The starting design is a 64-residue minibinder with two helices, set against a nucleotidyltransferase domain-containing protein from Vulcanisaeta.

Target sequence: MNIEEVILEATKIVTPSPEEKVKVMNVANDILKLLTSELLKRNYRNFDVTIQGSVAKDTWLPGDRDIDIFIVLSRDYFNMIKDGSIINDLIGIAVENNINWNIKYAQHPYIQFLIDDFEIDVVPCIRINLVRNH

Starting binder sequence: NFDVEEFLEDYFRKRKEREREKAKEHMKEIKDYLEEVFGDGGDNELIERILKYIERILLRALEQ

Folding the sequences together gives this model.
């Protein structure tokens, strides 16, 4: 095997396969659709569910099963984020869909969905008027 | 309002730290592969050059 072939083979170790890319994107998109429809059923309005982090940037590495999903809400929801009402609704969505979950505590609480070997952060946040690449 | 920007900065900083640690794990895997290919009489200097090349590309991608 020549040097160019060795470099190519070594580089595959940090390059997701097309099959792995499809798998990750399917999980991420399925959760986007689920959250959007379930939040609408619960009378949420003025929100967006977006993929963030390395999946959005296409920079994730093979074997990475962390998915970052944000629920971007209007400022009207600020108190519901802080008092846990939105988290309780997200727990309800997880339970109704047989999804295991964990609560994560930071300055704002968020939930983590556990599906197979995927850890999917589901983070409610207030829409802010900032130009920032995430 | 006040906490949202700080939360986002901390959340993504921690996420990037985890990505860098995973990158280090993969670089060890690459090193093991290269050592296997070049064997026990290997070109240690060549292996280090290949590792630095791949690492540079990988870290630039993660800094986006």
């Amino acid at each position: 095997m020549n040097i160019e072939e060795v470099i190519l083979e070594a580089t595959k170790i940090v390059t997701p396969s097309p099959e792995e890319k499809v798998k990750v994107m399917n999980v991420a998109n399925d959760i986007l659709k689920l959250l959007t429809s379930e939040l609408l059923k619960r009378n949420y309005r003025n929100f967006d569910v977006t993929i963030q982090g390395s999946v959005a940037k296409d920079t994730w590495l093979p074997g990475d099963r962390d998915i970052d999903i944000f629920i971007v809400l209007s400022r009207d929801y600020f108190n519901m984020i802080k008092d846990g009402s939105i988290i309780n609704d997200l727990i309800g969505i997880a339970v109704e869909n047989n999804i295991n979950w964990n609560i994560k505590y930071a300055q704002h609480p968020y939930i983590q969905f556990l599906i197979d070997d995927f850890e999917i952060d589901v983070v409610p946040c207030i829409r802010i008027n900032l130009v920032r690449n995430h | 309002n006040f906490d949202v920007e700080e939360f986002l900065e901390d959340y993504f900083r921690k996420r990037k730290e985890r990505e860098r640690e995973k990158a280090k794990e993969h670089m060890k895997e690459i090193k093991d592969y290269l050592e296997e290919v070049f064997g026990d009489g290997g070109d240690n200097e060549l292996i280090e050059r290949i590792l630095k090349y791949i690492e540079r590309i990988l870290l630039r991608a993660l800094e986006q």

The binder's long first helix crosses the target's strands, placing Phe7 and Tyr11 near the target's Tyr110 and Val123. Further along, its Arg15 and Arg18 meet the target's acidic Asp64, Asp66 and Asp68. The far end of this helix joins the second in covering the target's N-terminal helix, from Ile3 to Val14.

All structures and outcomes here are model predictions, and experiments might show something different. Each design is compared with the parent sequence, the best one up to that point.

## Design 1: F7M

F7M, in the first helix, underperforms badly in silico. The binder's Phe7 lies against the target's Ala106, His108, Tyr110 and Val123, whereas methionine keeps only His108. A flexible chain probably covers this patch less well than a flat ring, and new contacts elsewhere do not compensate.

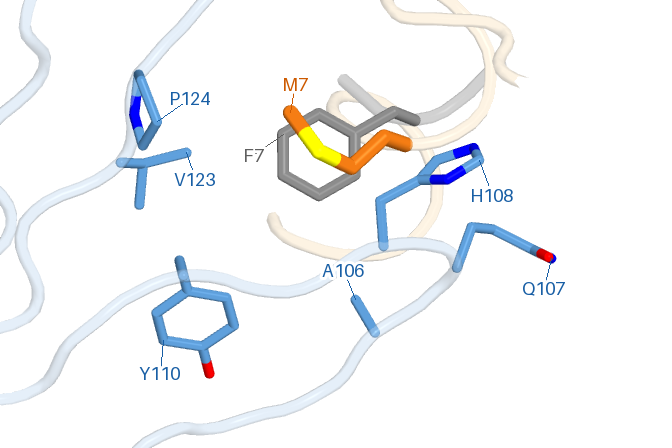
F7M near the target's Ala106, His108, Tyr110 and Val123, with the old side chain gray, the new one orange and target residues blue. In every panel, a dashed line is a polar contact in that particular model; a bond that most other predictions lack is treated as absent in the text.

## Design 2: F38R/L46F/L58R

F38R/L46F/L58R, spanning both helices, ranks far lower, and the model cannot place the binder reliably. In the parent, Phe38 covers the target's Ile3 and Val6, Leu46 meets Ile3, and Leu58 meets Val14. Charged arginines plausibly suit this nonpolar surface poorly, though no single substitution can be blamed.

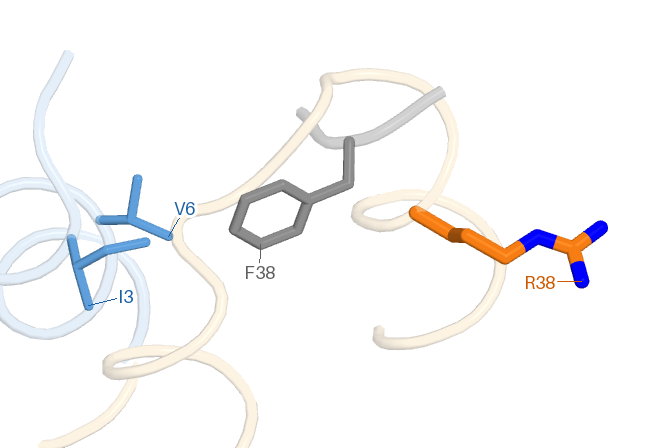
F38R by the target's Ile3 and Val6, with the variant laid onto the earlier pose.

## Design 3: I30V

I30V, in the first helix, is predicted to bind more tightly. Isoleucine touches the target's Ala10 and Ile13, and the smaller valine keeps only Ile13. Meanwhile the binder's Ile54 reaches the target's Val14, its His26 shifts from Val14 to Ile13, and its Arg15 gains a salt bridge to Asp121. Removing a methyl group may let the helices settle better. I30V enters the parent sequence.

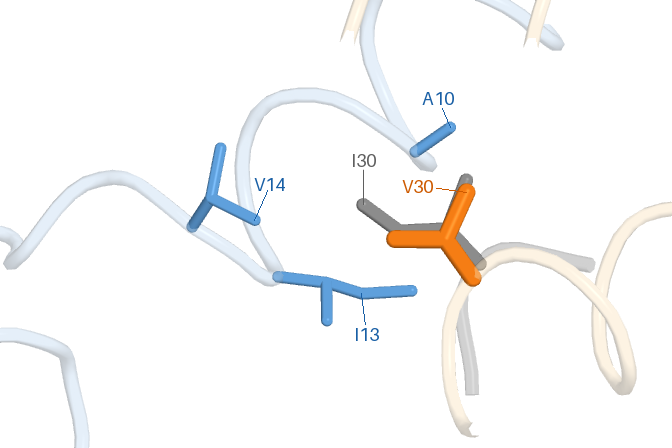
I30V beside the target's Ala10, Ile13 and Val14.

## Design 4: K22R

K22R leaves the ranking about the same and is not kept. Midway along the first helix, Lys22 forms salt bridges with the target's Asp64 and Asp66. Arginine rests against Leu61 and Asp64 without those bridges, so added packing may offset the lost charge pairing.

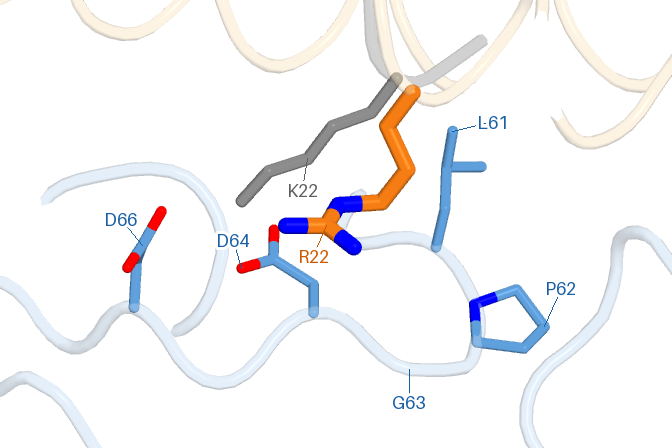
K22R near the target's Leu61, Asp64 and Asp66.

## Design 5: Y33Q

With Y33Q, the modelled interaction gets much weaker, and no dependable binding position emerges. The binder's Tyr33, late in the first helix, spreads over the target's Glu9, Ala10 and Ile13. Polar glutamine presumably cannot replace the ring's broad nonpolar face.

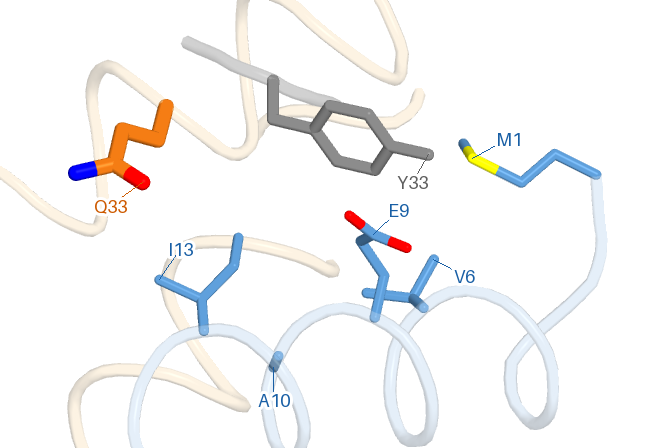
Y33Q near the target's Glu9, Ala10 and Ile13.

## Design 6: F7L

F7L is expected to hurt. Leucine touches the target's Gln107 and His108 but gives up phenylalanine's contacts with Ala106 and Val123, and the binder's Arg15 loses its bridge to Asp121. Hydrophobicity alone seems insufficient here without the ring's reach and shape.

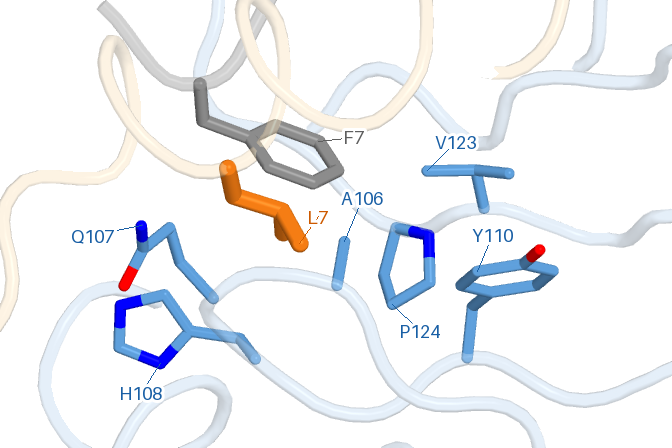
F7L among the target's Ala106, Gln107, His108 and Val123.

## Design 7: Y11T

Y11T ranks far below the parent, leaving the binder's placement uncertain. From the first helix, Tyr11 lies against the target's Phe70, Tyr110 and Val123 and hydrogen-bonds to Asp68 and Asp121. Threonine also has a hydroxyl, but is probably too short to deliver it or to fill the space.

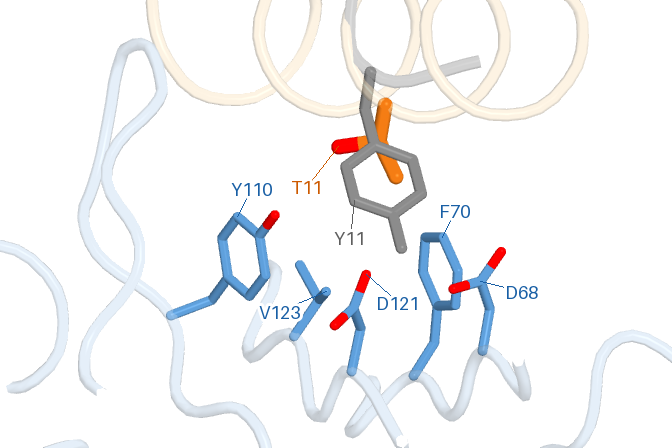
Y11T with the target's Asp68, Phe70, Tyr110, Asp121 and Val123.

## Design 8: E29Q

E29Q makes no appreciable difference in silico and is set aside. The binder's Glu29, in the first helix, leans on the target's Ile13, which glutamine only grazes. Neither the charge nor this contact appears to matter much.

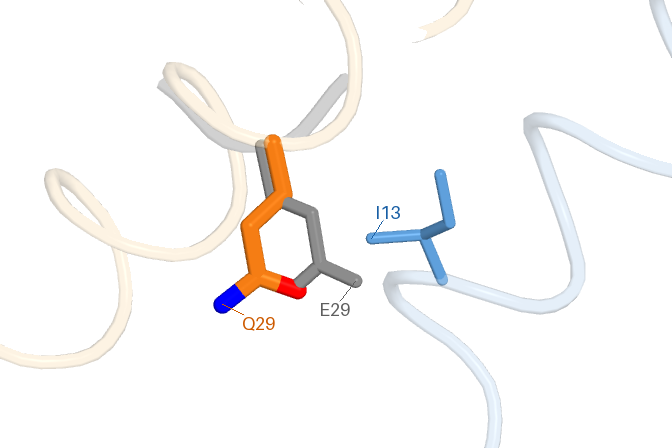
E29Q beside the target's Ile13.

## Design 9: K22R/H26K/Y33F

K22R/H26K/Y33F, all in the first helix, outperforms the parent in silico. This time the binder's Arg22 preserves the salt bridges to the target's Asp64 and Asp66. Lys26 retains histidine's contact with Leu61 and its hydrogen bond to the Pro62 backbone, but loses Ile13. Phe33 keeps tyrosine's contacts and adds Val6, which the binder's Val37 relinquishes.

A ring without a hydroxyl may suit this largely nonpolar patch, but the gain cannot be assigned to one substitution. All three are carried forward.

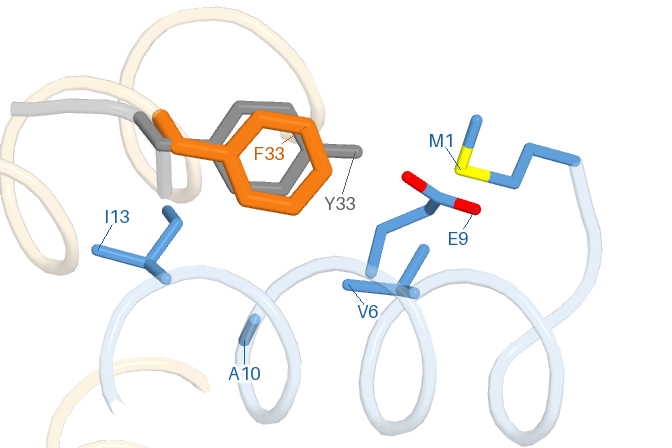
Y33F with the target's Val6, Glu9, Ala10 and Ile13.

## Design 10: F2G

F2G ranks level with the parent and is not adopted. In the binder's N-terminal loop, Phe2 touches the target's Ile81 and His108, while glycine makes no lasting contact. Packing at this probably mobile end seems dispensable.

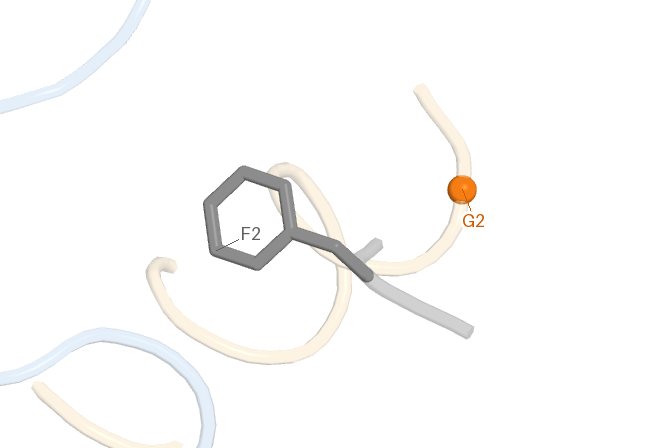
F2G, with the old binder laid onto the new pose and no target residue close enough to draw.

## Design 11: E5Q/F7L/A23M

E5Q/F7L/A23M, within the first helix, is predicted to bind more weakly. Binder position 5 has no persistent target contact before or after, and position 23 merely brushes the target's Leu61 with either side chain. Leu7 holds His108 but loses Ala106, Tyr110 and Val123. Since F7L also ranks lower alone, it is the likeliest cause.

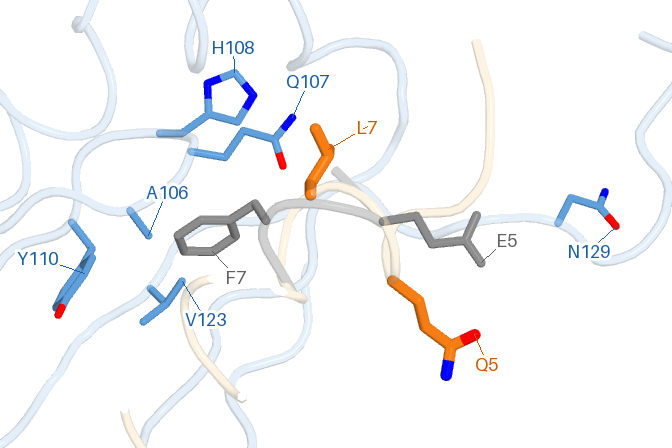
F7L and E5Q, with the target's Ala106, His108, Tyr110, Val123 and Asn129.

## Design 12: F7M

F7M, now on the updated parent, ranks lower. Methionine keeps the target's His108 and finds Phe70 and Cys125, but abandons Ala106, Tyr110 and Val123. The binder's Arg15 also loses its bridge to Asp121. The new contacts apparently cannot stand in for those of the ring.

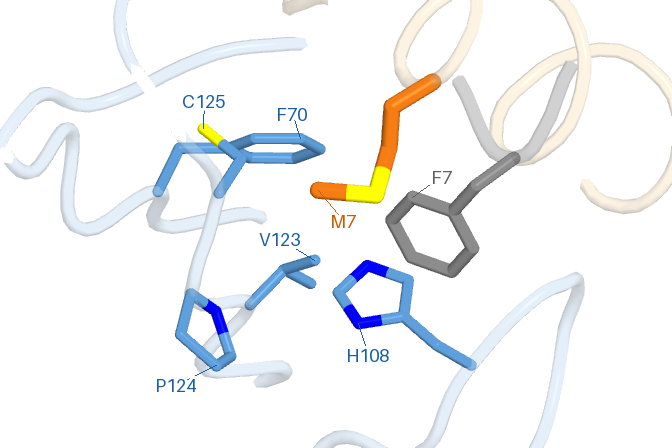
F7M near the target's Phe70, His108, Val123 and Cys125, with the old binder laid onto the new pose.

## Design 13: L8N

L8N is expected neither to help nor to hurt, so the parent stands. In the first helix, asparagine touches the target's Phe70 just as leucine does, although contacts around the binder's N-terminus rearrange. This position evidently tolerates a polar side chain of similar size.

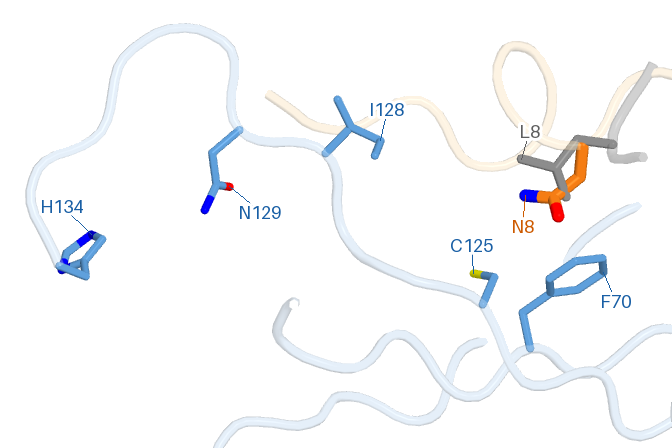
L8N near the target's Phe70, Cys125 and Ile128.

## Design 14: Y11N

Y11N makes the modelled interaction far weaker. Asparagine only skims the target's Phe70 and Val123, and tyrosine's hydrogen bonds to Asp68 and Asp121 disappear. As with threonine, a polar group seems of little use without the ring that positions it and supplies the packing.

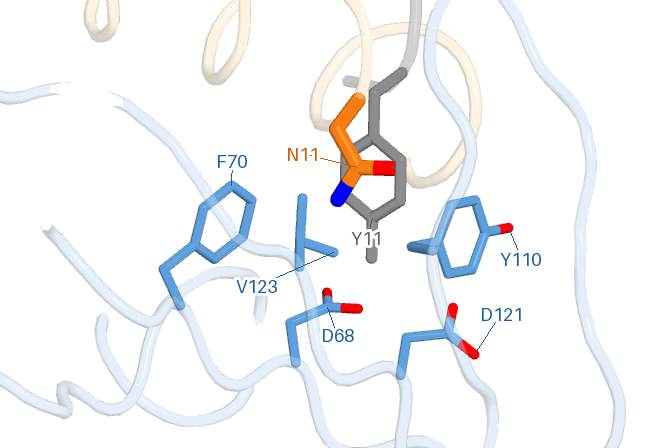
Y11N with the target's Asp68, Phe70, Tyr110, Asp121 and Val123.

## Design 15: F2T/K26M/I50Y

F2T/K26M/I50Y underperforms by a wide margin in silico. The binder's Thr2 drops phenylalanine's loop contacts. Met26 touches the target's Val14, Leu61 and Pro62 but lacks lysine's hydrogen bond to the Pro62 backbone. In the second helix, Tyr50 keeps isoleucine's contact with the target's Ile7, adds Ala10, and hydrogen-bonds to Thr11 and the Ile7 backbone.

However, the binder's Tyr53 and Ile54 lose their hold on that same stretch. Crowding or the lost hydrogen bond could be responsible, and this design cannot separate them.

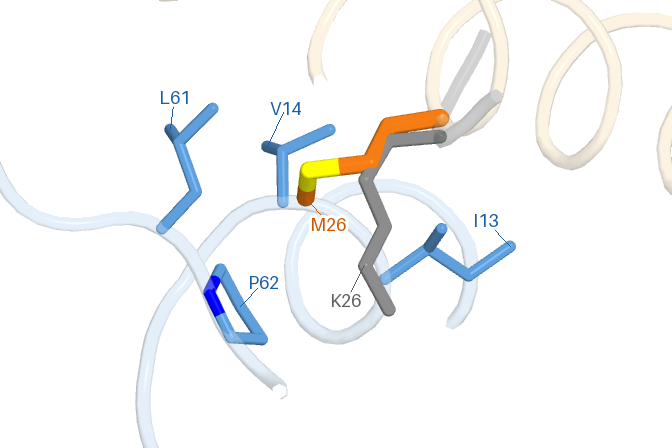
K26M with the target's Ile13, Val14, Leu61 and Pro62.

## Design 16: L34W

L34W is expected to hurt severely. Late in the first helix, Leu34 scarcely reaches the target's Val6, whereas tryptophan presses against Ile3 and Val6. Yet the binder's Phe33 loses the target's Ala10, its Tyr53 loses Ile7, and its Arg15 loses the bridge to Asp121. The bulky indole may wedge neighboring side chains away from their partners.

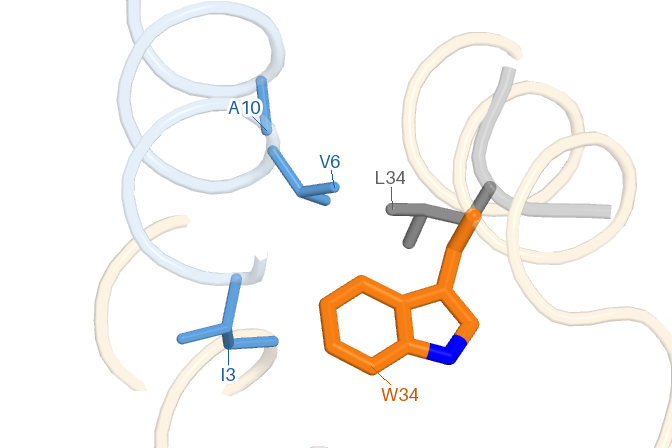
L34W beside the target's Ile3, Val6 and Ala10.

## Design 17: A61K

With A61K, the modelled interaction gets stronger. Near the end of the second helix, Ala61 hardly reaches the target's Thr59, while lysine lies along Thr59 and Leu61. The binder's Lys26 also gains the target's Ile13 and Pro62. No salt bridge appears for Lys61, so the benefit may come from its long carbon chain. A61K is kept.

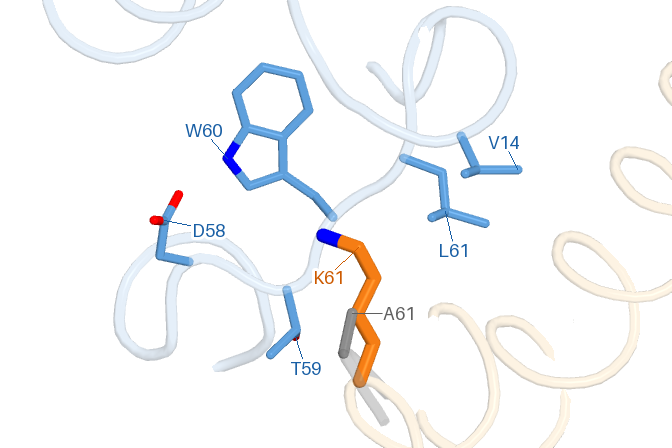
A61K beside the target's loop from Asp58 to Leu61.

## What the target favors

The best design carries K22R/H26K/I30V/Y33F/A61K and ranks far above the start, with a confidently predicted interface.

Final binder sequence: NFDVEEFLEDYFRKRKERERERAKEKMKEVKDFLEEVFGDGGDNELIERILKYIERILLRKLEQ

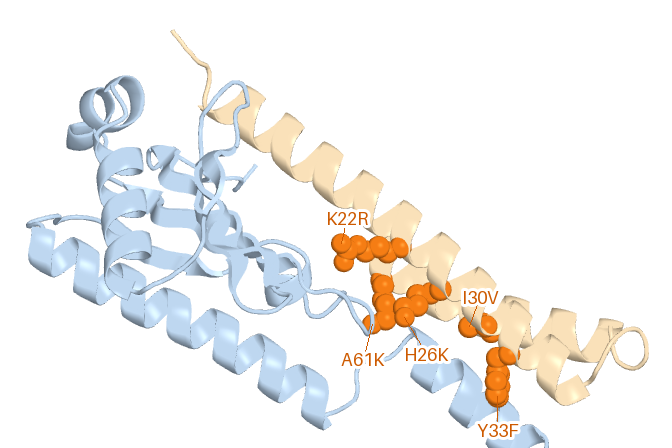
The final complex, with the target pale blue, the binder pale orange and side chains that differ from the start as orange spheres.

The predictions favor aromatic side chains at three binder positions: phenylalanine at 7 against the target's Ala106, His108, Tyr110 and Val123, tyrosine at 11 with its hydroxyl reaching Asp68 and Asp121, and a ring at 33 over Ala10 and Ile13. Nonaromatic replacements at these positions consistently rank lower.

In the best model, the binder's Arg15, Arg18 and Arg22 supply positive charge to the target's aspartate cluster, although positions 15 and 18 are never varied. Lysine at 26 hydrogen-bonds to the target's Pro62 backbone, and lysine at 61 reaches the same loop. Binder positions 2, 8 and 29 appear more forgiving.

Against the target's N-terminal helix, the predictions favor closely fitting nonpolar side chains, including valine at 30, with Phe38, Leu46, Ile50, Ile54 and Leu58 retained. They argue against tryptophan at 34 and, less certainly because the substitutions come in groups, against arginine at 38 and 58, tyrosine at 50 and methionine at 26. Extra bulk is best avoided wherever it displaces the contacts of its neighbors.